Mutations in a minibinder against a bacterial nucleotidyltransferase

The target was a SMODS domain-containing nucleotidyltransferase from Bacillota, possibly a single domain of it: MSSKVTKNNHPMDVDTISLISKRYKTITKAVNEDFWNSSSETSHSRYVGSYGRGTAIGTSDLDVLFELPNEEYDHFTSLNGNGPSRLLQAVKNAILDTYPKTDVKGDGQVVVVKFSDGMKFEILPAFRNLDWFENWDGTYTYPVDCQVKLTHFYT

The starting binder had 69 residues: MSKRAKKFIEYLKEKGWPYVIDYDDDGNVMIWVASEEPIDPSLFGIPEQLLSPPEGKLGPFRFPPNDDQ

This is the structural model for those sequences.
């Protein structure tokens, strides 16, 4: 259809959408294998928003929230002084097991996965906060930018 | 596929926006979209527990396997 020649509203094509879906599922499985002992490609992750401009070719930031087991919160908060950095390193290493040649690094609160075609995922690890009755209260605790902040409960 | 998911796909076809259909482990349909504008998921009856915050251009938009779930 000749309407696809309009440059200002160039939509992302099916091949790019398929690649995003494939990479999202592969990253999800990689983290699930290390943290949940699961081969699921879809559990515990959710796409949470921030899209690149038009999500057109190559440079979109894809923000993924990844829920981790609360046992990992206990583990990393028991470490001396660098729990958040150690958590991001563990998530980074989980992804590198699947993508050993990919540029993966911790950056603030997220793990950034940069693919050679310029596609970039930002993985935010998070823990569900529980109420009195041990039900999810709808909020998360995140690693914070302070060296020792995984010891704090945030709502 | 549920009626809600089929209605959403018909909407995407009417807009001329490309999409990819996939599934999660619970059998929900996951539809990734290259839309030119944000899509309000509340217009398609997506259950609250399947909503992704915020509404977006890419999705994925999730639909339960049956309309009553």
């Amino acid at each position: 259809m000749s309407s696809k020649v309009t440059k200002n509203n160039h939509p992302m094509d099916v091949d790019t959408i398929s690649l995003i879906s494939k990479r999202y599922k592969t990253i999800t499985k990689a983290v699930n294998e290390d943290f949940w002992n699961s081969s699921s490609e879809t559990s515990h992750s959710r796409y949470v928003g921030s899209y690149g401009r038009g999500t057109a070719i190559g440079t979109s930031d894809l923000d993924v929230l990844f829920e981790l087991p609360n046992e990992e919160y206990d583990h990393f908060t028991s470490l001396n002084g660098n729990g958040p950095s150690r958590l991001l390193q563990a998530v980074k290493n989980a992804i590198l097991d699947t993508y050993p040649k990919t540029d993966v690094k911790g950056d603030g609160q997220v793990v950034v996965v940069k693919f050679s075609d310029g596609m970039k995922f930002e993985i935010l690890p998070a823990f569900r906060n529980l109420d009195w009755f041990e039900n999810w209260d709808g909020t998360y605790t995140y690693p914070v930018d302070c060296q020792v902040k995984l010891t704090h409960f945030y709502t | 596929m549920s009626k809600r998911a089929k209605k959403f796909i018909e909407y995407l076809k009417e807009k001329g926006w490309p999409y990819v259909i996939d599934y999660d482990d619970d059998g929900n349909v996951m539809i990734w979209v290259a839309s030119e504008e944000p899509i309000d998921p509340s217009l398609f009856g997506i259950p609250e527990q399947l909503l992704s915050p915020p509404e977006g251009k890419l999705g994925p938009f999730r639909f339960p396997p049956n309309d009553d779930q």

All structures and binding changes here came from computer prediction, with nothing measured at the bench.

The site included a target helix bearing Ile17, Ile20, Ser21, Tyr24 and Lys25, a strand bearing Tyr47, and loops bearing Met12, Ser40 and Thr42. The binder laid Val20, Trp32 and Leu58, from its first, second and third strands, against the helix. Its Asp22 paired with target Lys25, and its Asp25 hydrogen-bonded to the Ser40 loop. Each mutant was made from the running best, initially this design, and compared with it.

1. Changing valine 20 to methionine and glycine 59 to alanine lowered predicted affinity. Val20 had rested against target Ile17 and Ser18, while Gly59, in the third strand, grazed target Tyr47. The mutant could not be placed reliably. Either larger side chain may have crowded the interface, and both mutations were dropped.

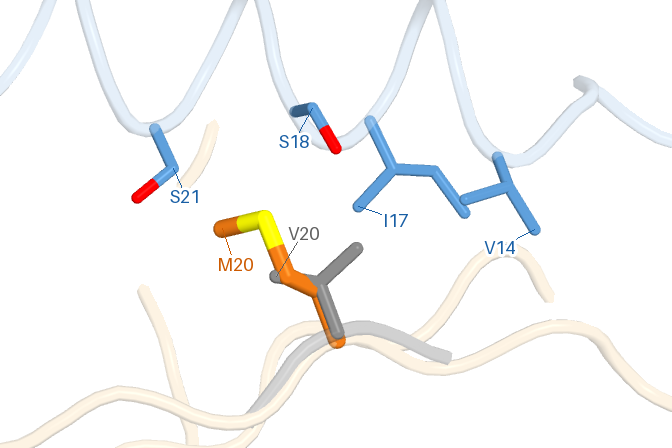
Valine 20 to methionine, overlaid on the earlier pose near target Val14, Ile17, Ser18 and Ser21, with the old side chain gray, the new one orange and target residues blue. The close-ups each come from a single predicted structure, whose polar contacts are dashed; the text follows the consensus of the predictions, so the two can differ.

2. Leucine 51 to valine with proline 53 to alanine, both in a binder loop, left predicted affinity essentially unchanged. Val51 made a backbone hydrogen bond to target Arg46, which leucine had only brushed, and Ala53 settled against target Tyr47, where proline had made slight contact. These additions brought no net advantage, so the starting design stayed.

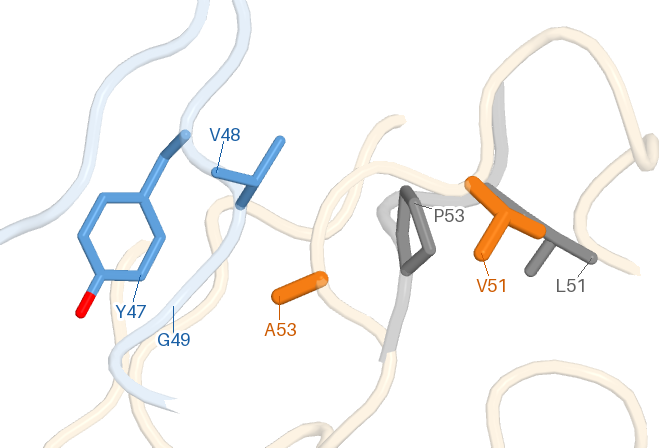
Leucine 51 to valine and proline 53 to alanine, with target Tyr47, Val48 and Gly49.

3. Aspartate 25 to lysine was computed to be unfavorable. From its loop, Asp25 had hydrogen-bonded to target Ser40 and Thr42, and without it no dependable complex emerged. A short carboxylate readily accepts hydrogen bonds from hydroxyl groups, a job the long, positive lysine probably could not take over. Aspartate was retained.

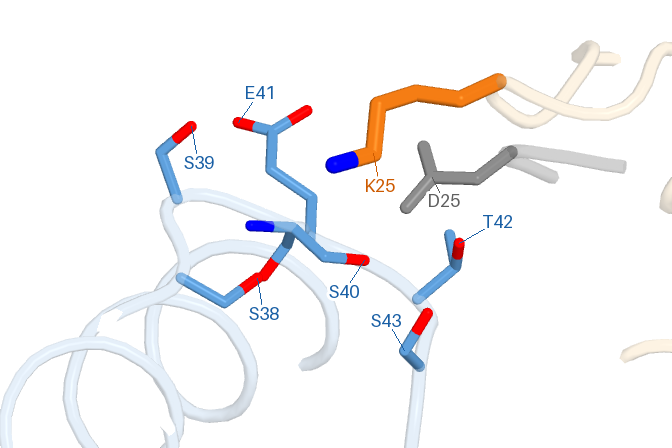
Aspartate 25 to lysine, overlaid on the earlier pose beside target Ser40, Glu41 and Thr42.

4. With aspartate 22 changed to lysine, predicted affinity fell. This first-strand aspartate had formed a salt bridge with target Lys25. The mutant's binding mode was uncertain, but reversing the charge would presumably have turned attraction into repulsion. It was discarded.

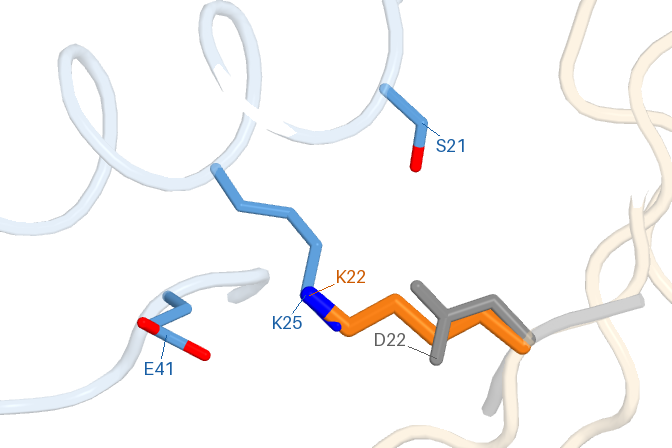
Aspartate 22 to lysine, overlaid on the earlier pose near target Ser21, Lys25 and Glu41.

5. Aspartate 22 to alanine together with serine 52 to threonine gave lower predicted affinity, and was set aside. No reliable placement was found. Alanine could not pair with target Lys25, which suggested that losing the negative charge was costly even without repulsion. However, the loop residue Ser52 had lightly touched target Tyr47, and its replacement may also have mattered.

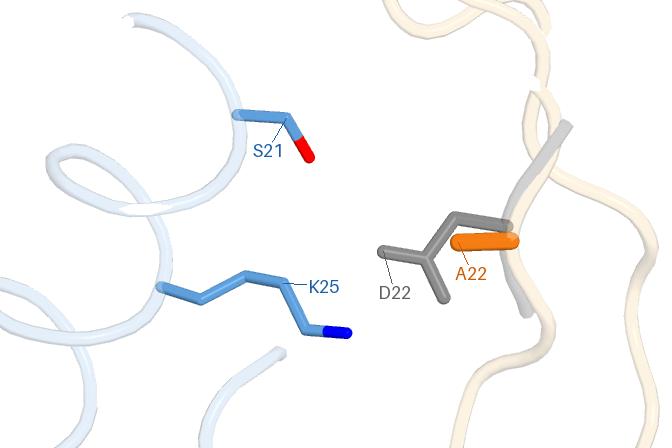
Aspartate 22 to alanine, overlaid on the earlier pose near target Ser21 and Lys25.

6. Glutamate 55 to aspartate was computed to be favorable. The loop glutamate had no consistent partner, and the shorter aspartate just reached target Gly49 and Ser50. The binder repositioned, bringing its Pro18, Met30 and Leu51 against target Ile17, Thr42 and Arg46, respectively, while its Pro60 eased away from Tyr47. The benefit probably came from this resettling more than from the aspartate's faint contacts. This mutant became the running best.

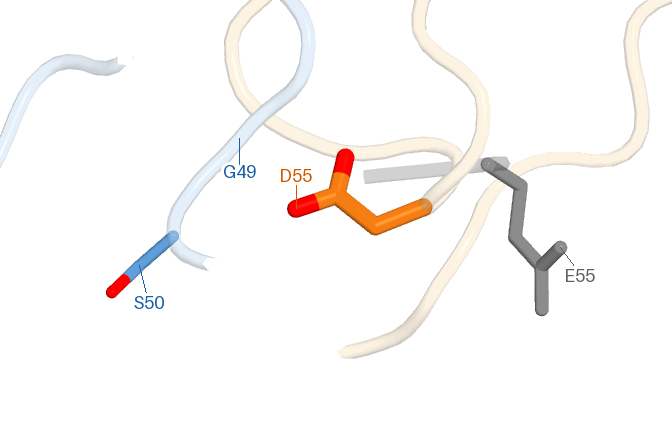
Glutamate 55 to aspartate, with target Gly49 and Ser50.

7. Predicted affinity was much lower after changing lysine 57 to proline. The lysine, just before the third strand, had skimmed target Tyr47, whereas proline lay against target Tyr51 in an altered pose. Binder Leu51 traded its packing against target Arg46 for a backbone hydrogen bond, and binder Pro54 left target Val48. Proline restricts the backbone, which may have suited this loop poorly with its neighbors as they were. Lysine stayed.

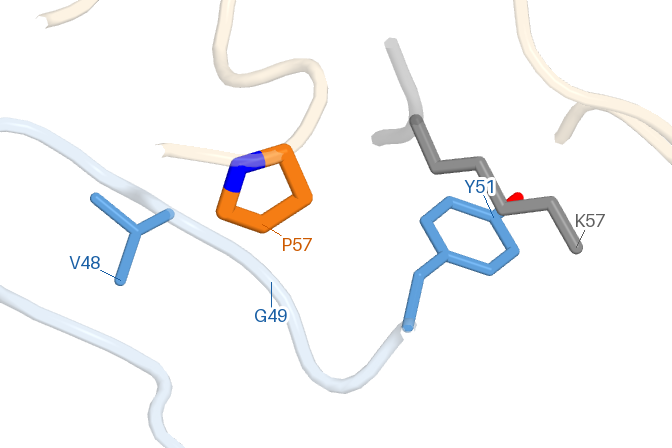
Lysine 57 to proline, with the earlier binder overlaid on the new pose near target Val48, Gly49 and Tyr51.

8. Aspartate 24 to glutamine combined with proline 53 to methionine was computed to be strongly unfavorable. Asp24, in the first strand, had leaned on target Thr42, and Pro53 had sat at the edge of target Tyr47. The mutant yielded no trustworthy complex, so neither longer side chain could be singled out as the cause. Neither was kept.

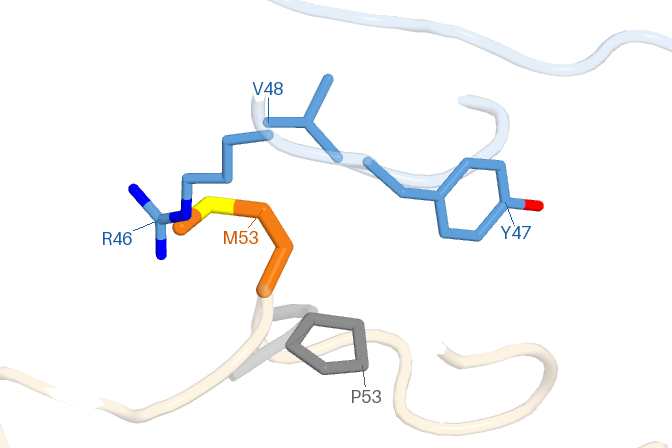
Proline 53 to methionine, overlaid on the earlier pose near target Arg46, Tyr47 and Val48.

9. Aspartate 22 to leucine plus arginine 62 to alanine sharply reduced predicted affinity. Asp22 had held the salt bridge to target Lys25, and Arg62, in the third strand, had hydrogen-bonded to the backbone of target Thr42. Neither nonpolar replacement could supply such a side-chain bond, a plausible reason why the binder found no convincing position. The running best stood.

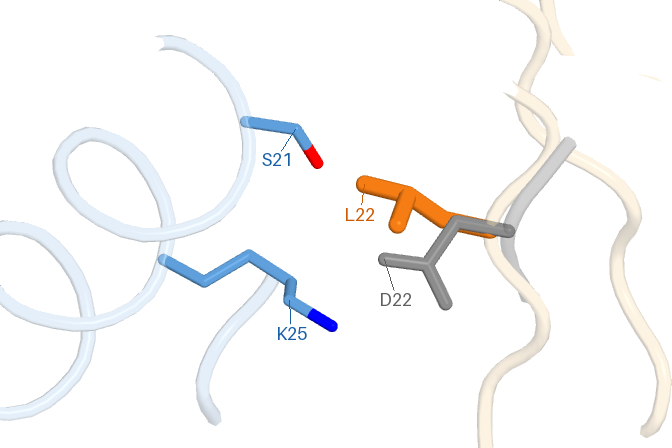
Aspartate 22 to leucine, overlaid on the earlier pose near target Ser21 and Lys25.

10. Leucine 51 to phenylalanine with proline 53 to aspartate raised predicted affinity. Leucine had lain against target Arg46 and Trp136, yet phenylalanine only brushed Arg46. Asp53 sat more closely against target Tyr47 than proline had. Binder Trp32 also reached Tyr47, and binder Tyr23 and Gln49 gained backbone hydrogen bonds to target Lys25 and Arg46, although binder Leu58 lost touch with target Ile20. The gain seemed spread across the interface and could not be assigned to one mutation. Both were carried forward.

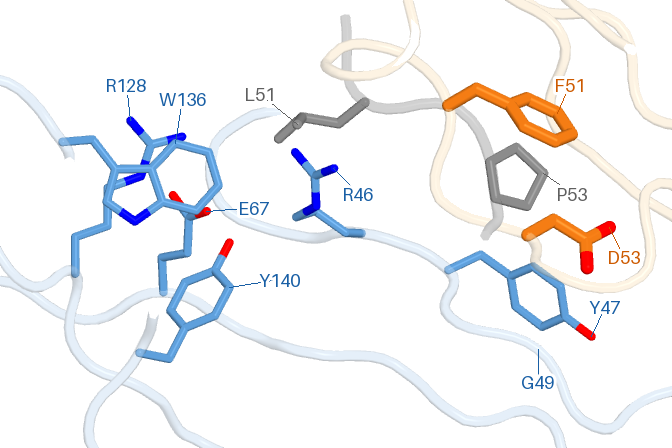
Leucine 51 to phenylalanine and proline 53 to aspartate, with target residues including Arg46, Tyr47 and Trp136.

11. The pairing of aspartate 55 to tyrosine and glycine 59 to histidine was computed to be highly unfavorable. In the running best, Asp55 had formed a salt bridge with target Arg53, and Gly59 had grazed target Tyr47. Neither new ring found a lasting partner. The binder moved, and its Asp25 lost hydrogen bonds to target Ser40 and Glu41. Lost charge, added bulk or both could have been responsible, and the pair was rejected.

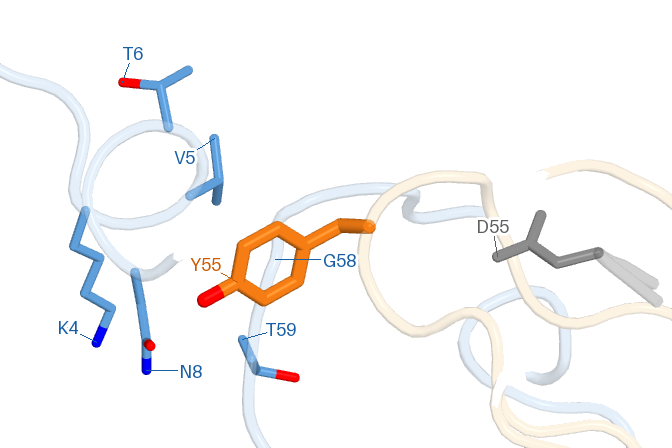
Aspartate 55 to tyrosine, with the earlier binder overlaid on the new pose near target Lys4, Thr6, Asn8 and Thr59.

12. Lysine 57 to proline, now in the design carrying Phe51 and Asp53, gave far lower predicted affinity. The lysine had no stable contact, while proline met target Met12 as the binder changed position. Binder Pro60 and Arg62 reached target Tyr24, but binder Val20, Tyr23 and Asp25 lost contacts with target Ser18, Lys25 and Glu41, respectively. The new contacts apparently did not repay those losses, and the mutation was not adopted.

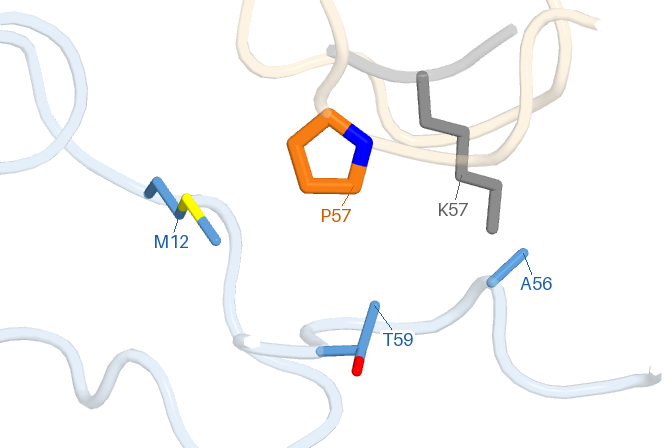
Lysine 57 to proline, with the earlier binder overlaid on the new pose near target Met12, Ala56 and Thr59.

13. When lysine 57 to proline was combined with proline 60 to leucine, predicted affinity was higher. Pro57 lightly touched target Ser50, and Leu60 rested on target Tyr47, which Pro60 had scarcely reached. Binder Ser52 moved from target Arg46 to Tyr47, and binder Asp53 left Tyr47 for Gly49 and a hydrogen bond to the Ser50 backbone. Only Leu60 distinguished this from mutant 12, so it rescued the Pro57 design, perhaps by covering the tyrosine ring or relaxing the third strand. Leu60 was not tested without Pro57. Both entered the running best.

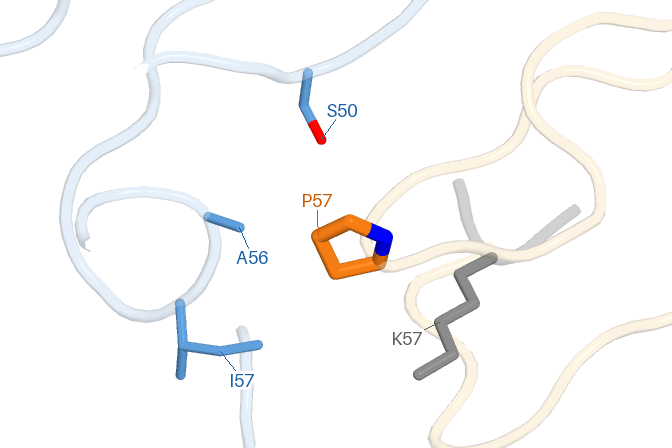
Lysine 57 to proline, with the earlier binder overlaid on the new pose near target Ser50, Ala56 and Ile57.

14. Proline 18 to asparagine alongside leucine 58 to arginine caused a large drop in predicted affinity. Asn18, in a loop, exchanged proline's contact with target Ile17 for one with Val14 and a hydrogen bond to the Met12 backbone. Leu58 had nestled among target Met12, Ile17, Ile20 and Tyr47. Arginine gained hydrogen bonds to target Tyr47 and Asp61 but lost both isoleucines and the backbone bond to Tyr47. Polar contacts were probably poor compensation on this hydrophobic surface, and both mutations were dropped.

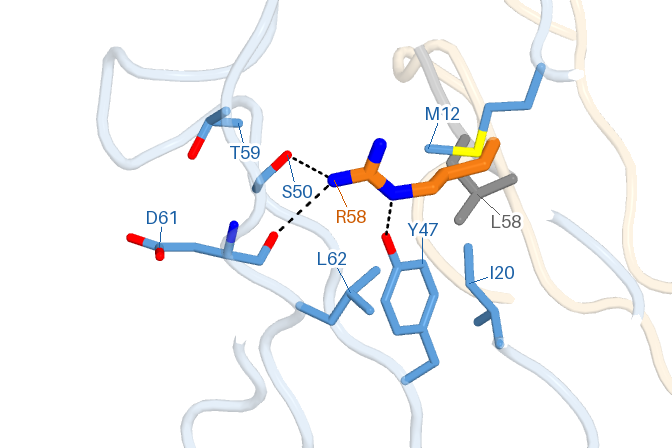
Leucine 58 to arginine, with target residues including Met12, Ile20, Tyr47, Asp61 and Leu62.

15. Leucine 58 to valine was computed to be markedly unfavorable. Valine preserved the backbone hydrogen bond to target Tyr47 and the contact with Met12, but no longer lay against Ile17, Ile20 or Tyr47. Being hydrophobic was evidently not enough, and the position seemed to need leucine's reach. Leucine remained.

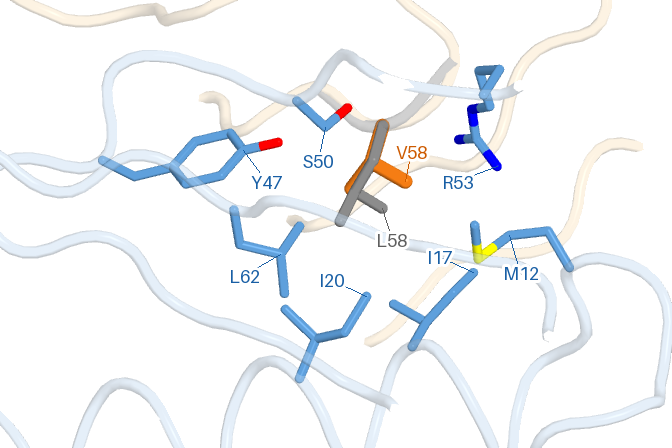
Leucine 58 to valine, with target residues including Met12, Ile17, Ile20 and Tyr47.

16. Aspartate 53 to valine with arginine 62 to tyrosine lowered predicted affinity. Valine touched target Tyr47, Val48 and Tyr51 but gave up the aspartate's hydrogen bond to the Ser50 backbone. Tyr62, like the arginine, only skirted target Tyr24. The missing hydrogen bond was a plausible cause, though the two mutations were not separated. Neither was retained.

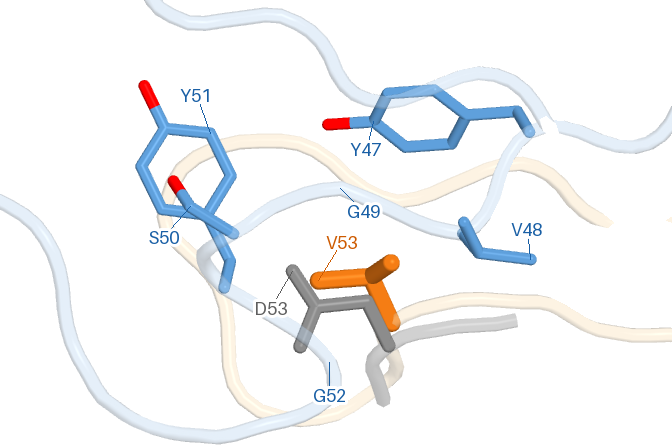
Aspartate 53 to valine, with target Tyr47, Val48, Gly49, Ser50 and Tyr51.

The best design overall was mutant 13, carrying Phe51, Asp53, Asp55, Pro57 and Leu60. Its interface was modelled with confidence, and its predicted affinity was far higher than the starting binder's.

Final sequence: MSKRAKKFIEYLKEKGWPYVIDYDDDGNVMIWVASEEPIDPSLFGIPEQLFSDPDGPLGLFRFPPNDDQ

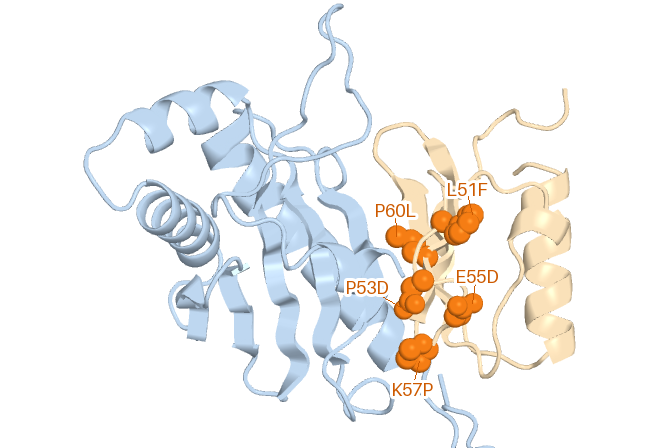
The whole final complex, with the target pale blue, the binder pale orange and side chains that differ from the start as orange spheres.

The predictions favored hydrophobic coverage of target Met12, Ile17, Ile20 and Tyr47. Binder Leu58 spanned this patch, supported by the large Trp32 ring, compact Val20 and Ala34, and Leu60 against Tyr47. Around it they favored short acidic side chains: binder Asp22 for target Lys25, Asp25 for Ser40 and Thr42, and, less certainly, Asp53 for the Ser50 backbone. Aspartate was also preferred to glutamate at binder position 55.

The predictions argued against shortening Leu58 or putting lysine at binder positions 22 and 25. Mutants that neutralized Asp22, put arginine at 58 or enlarged Gly59 also fared poorly, though always with a second mutation present. Pro57 was favored only alongside Leu60, so on this target the binder's loop and third strand were best judged together.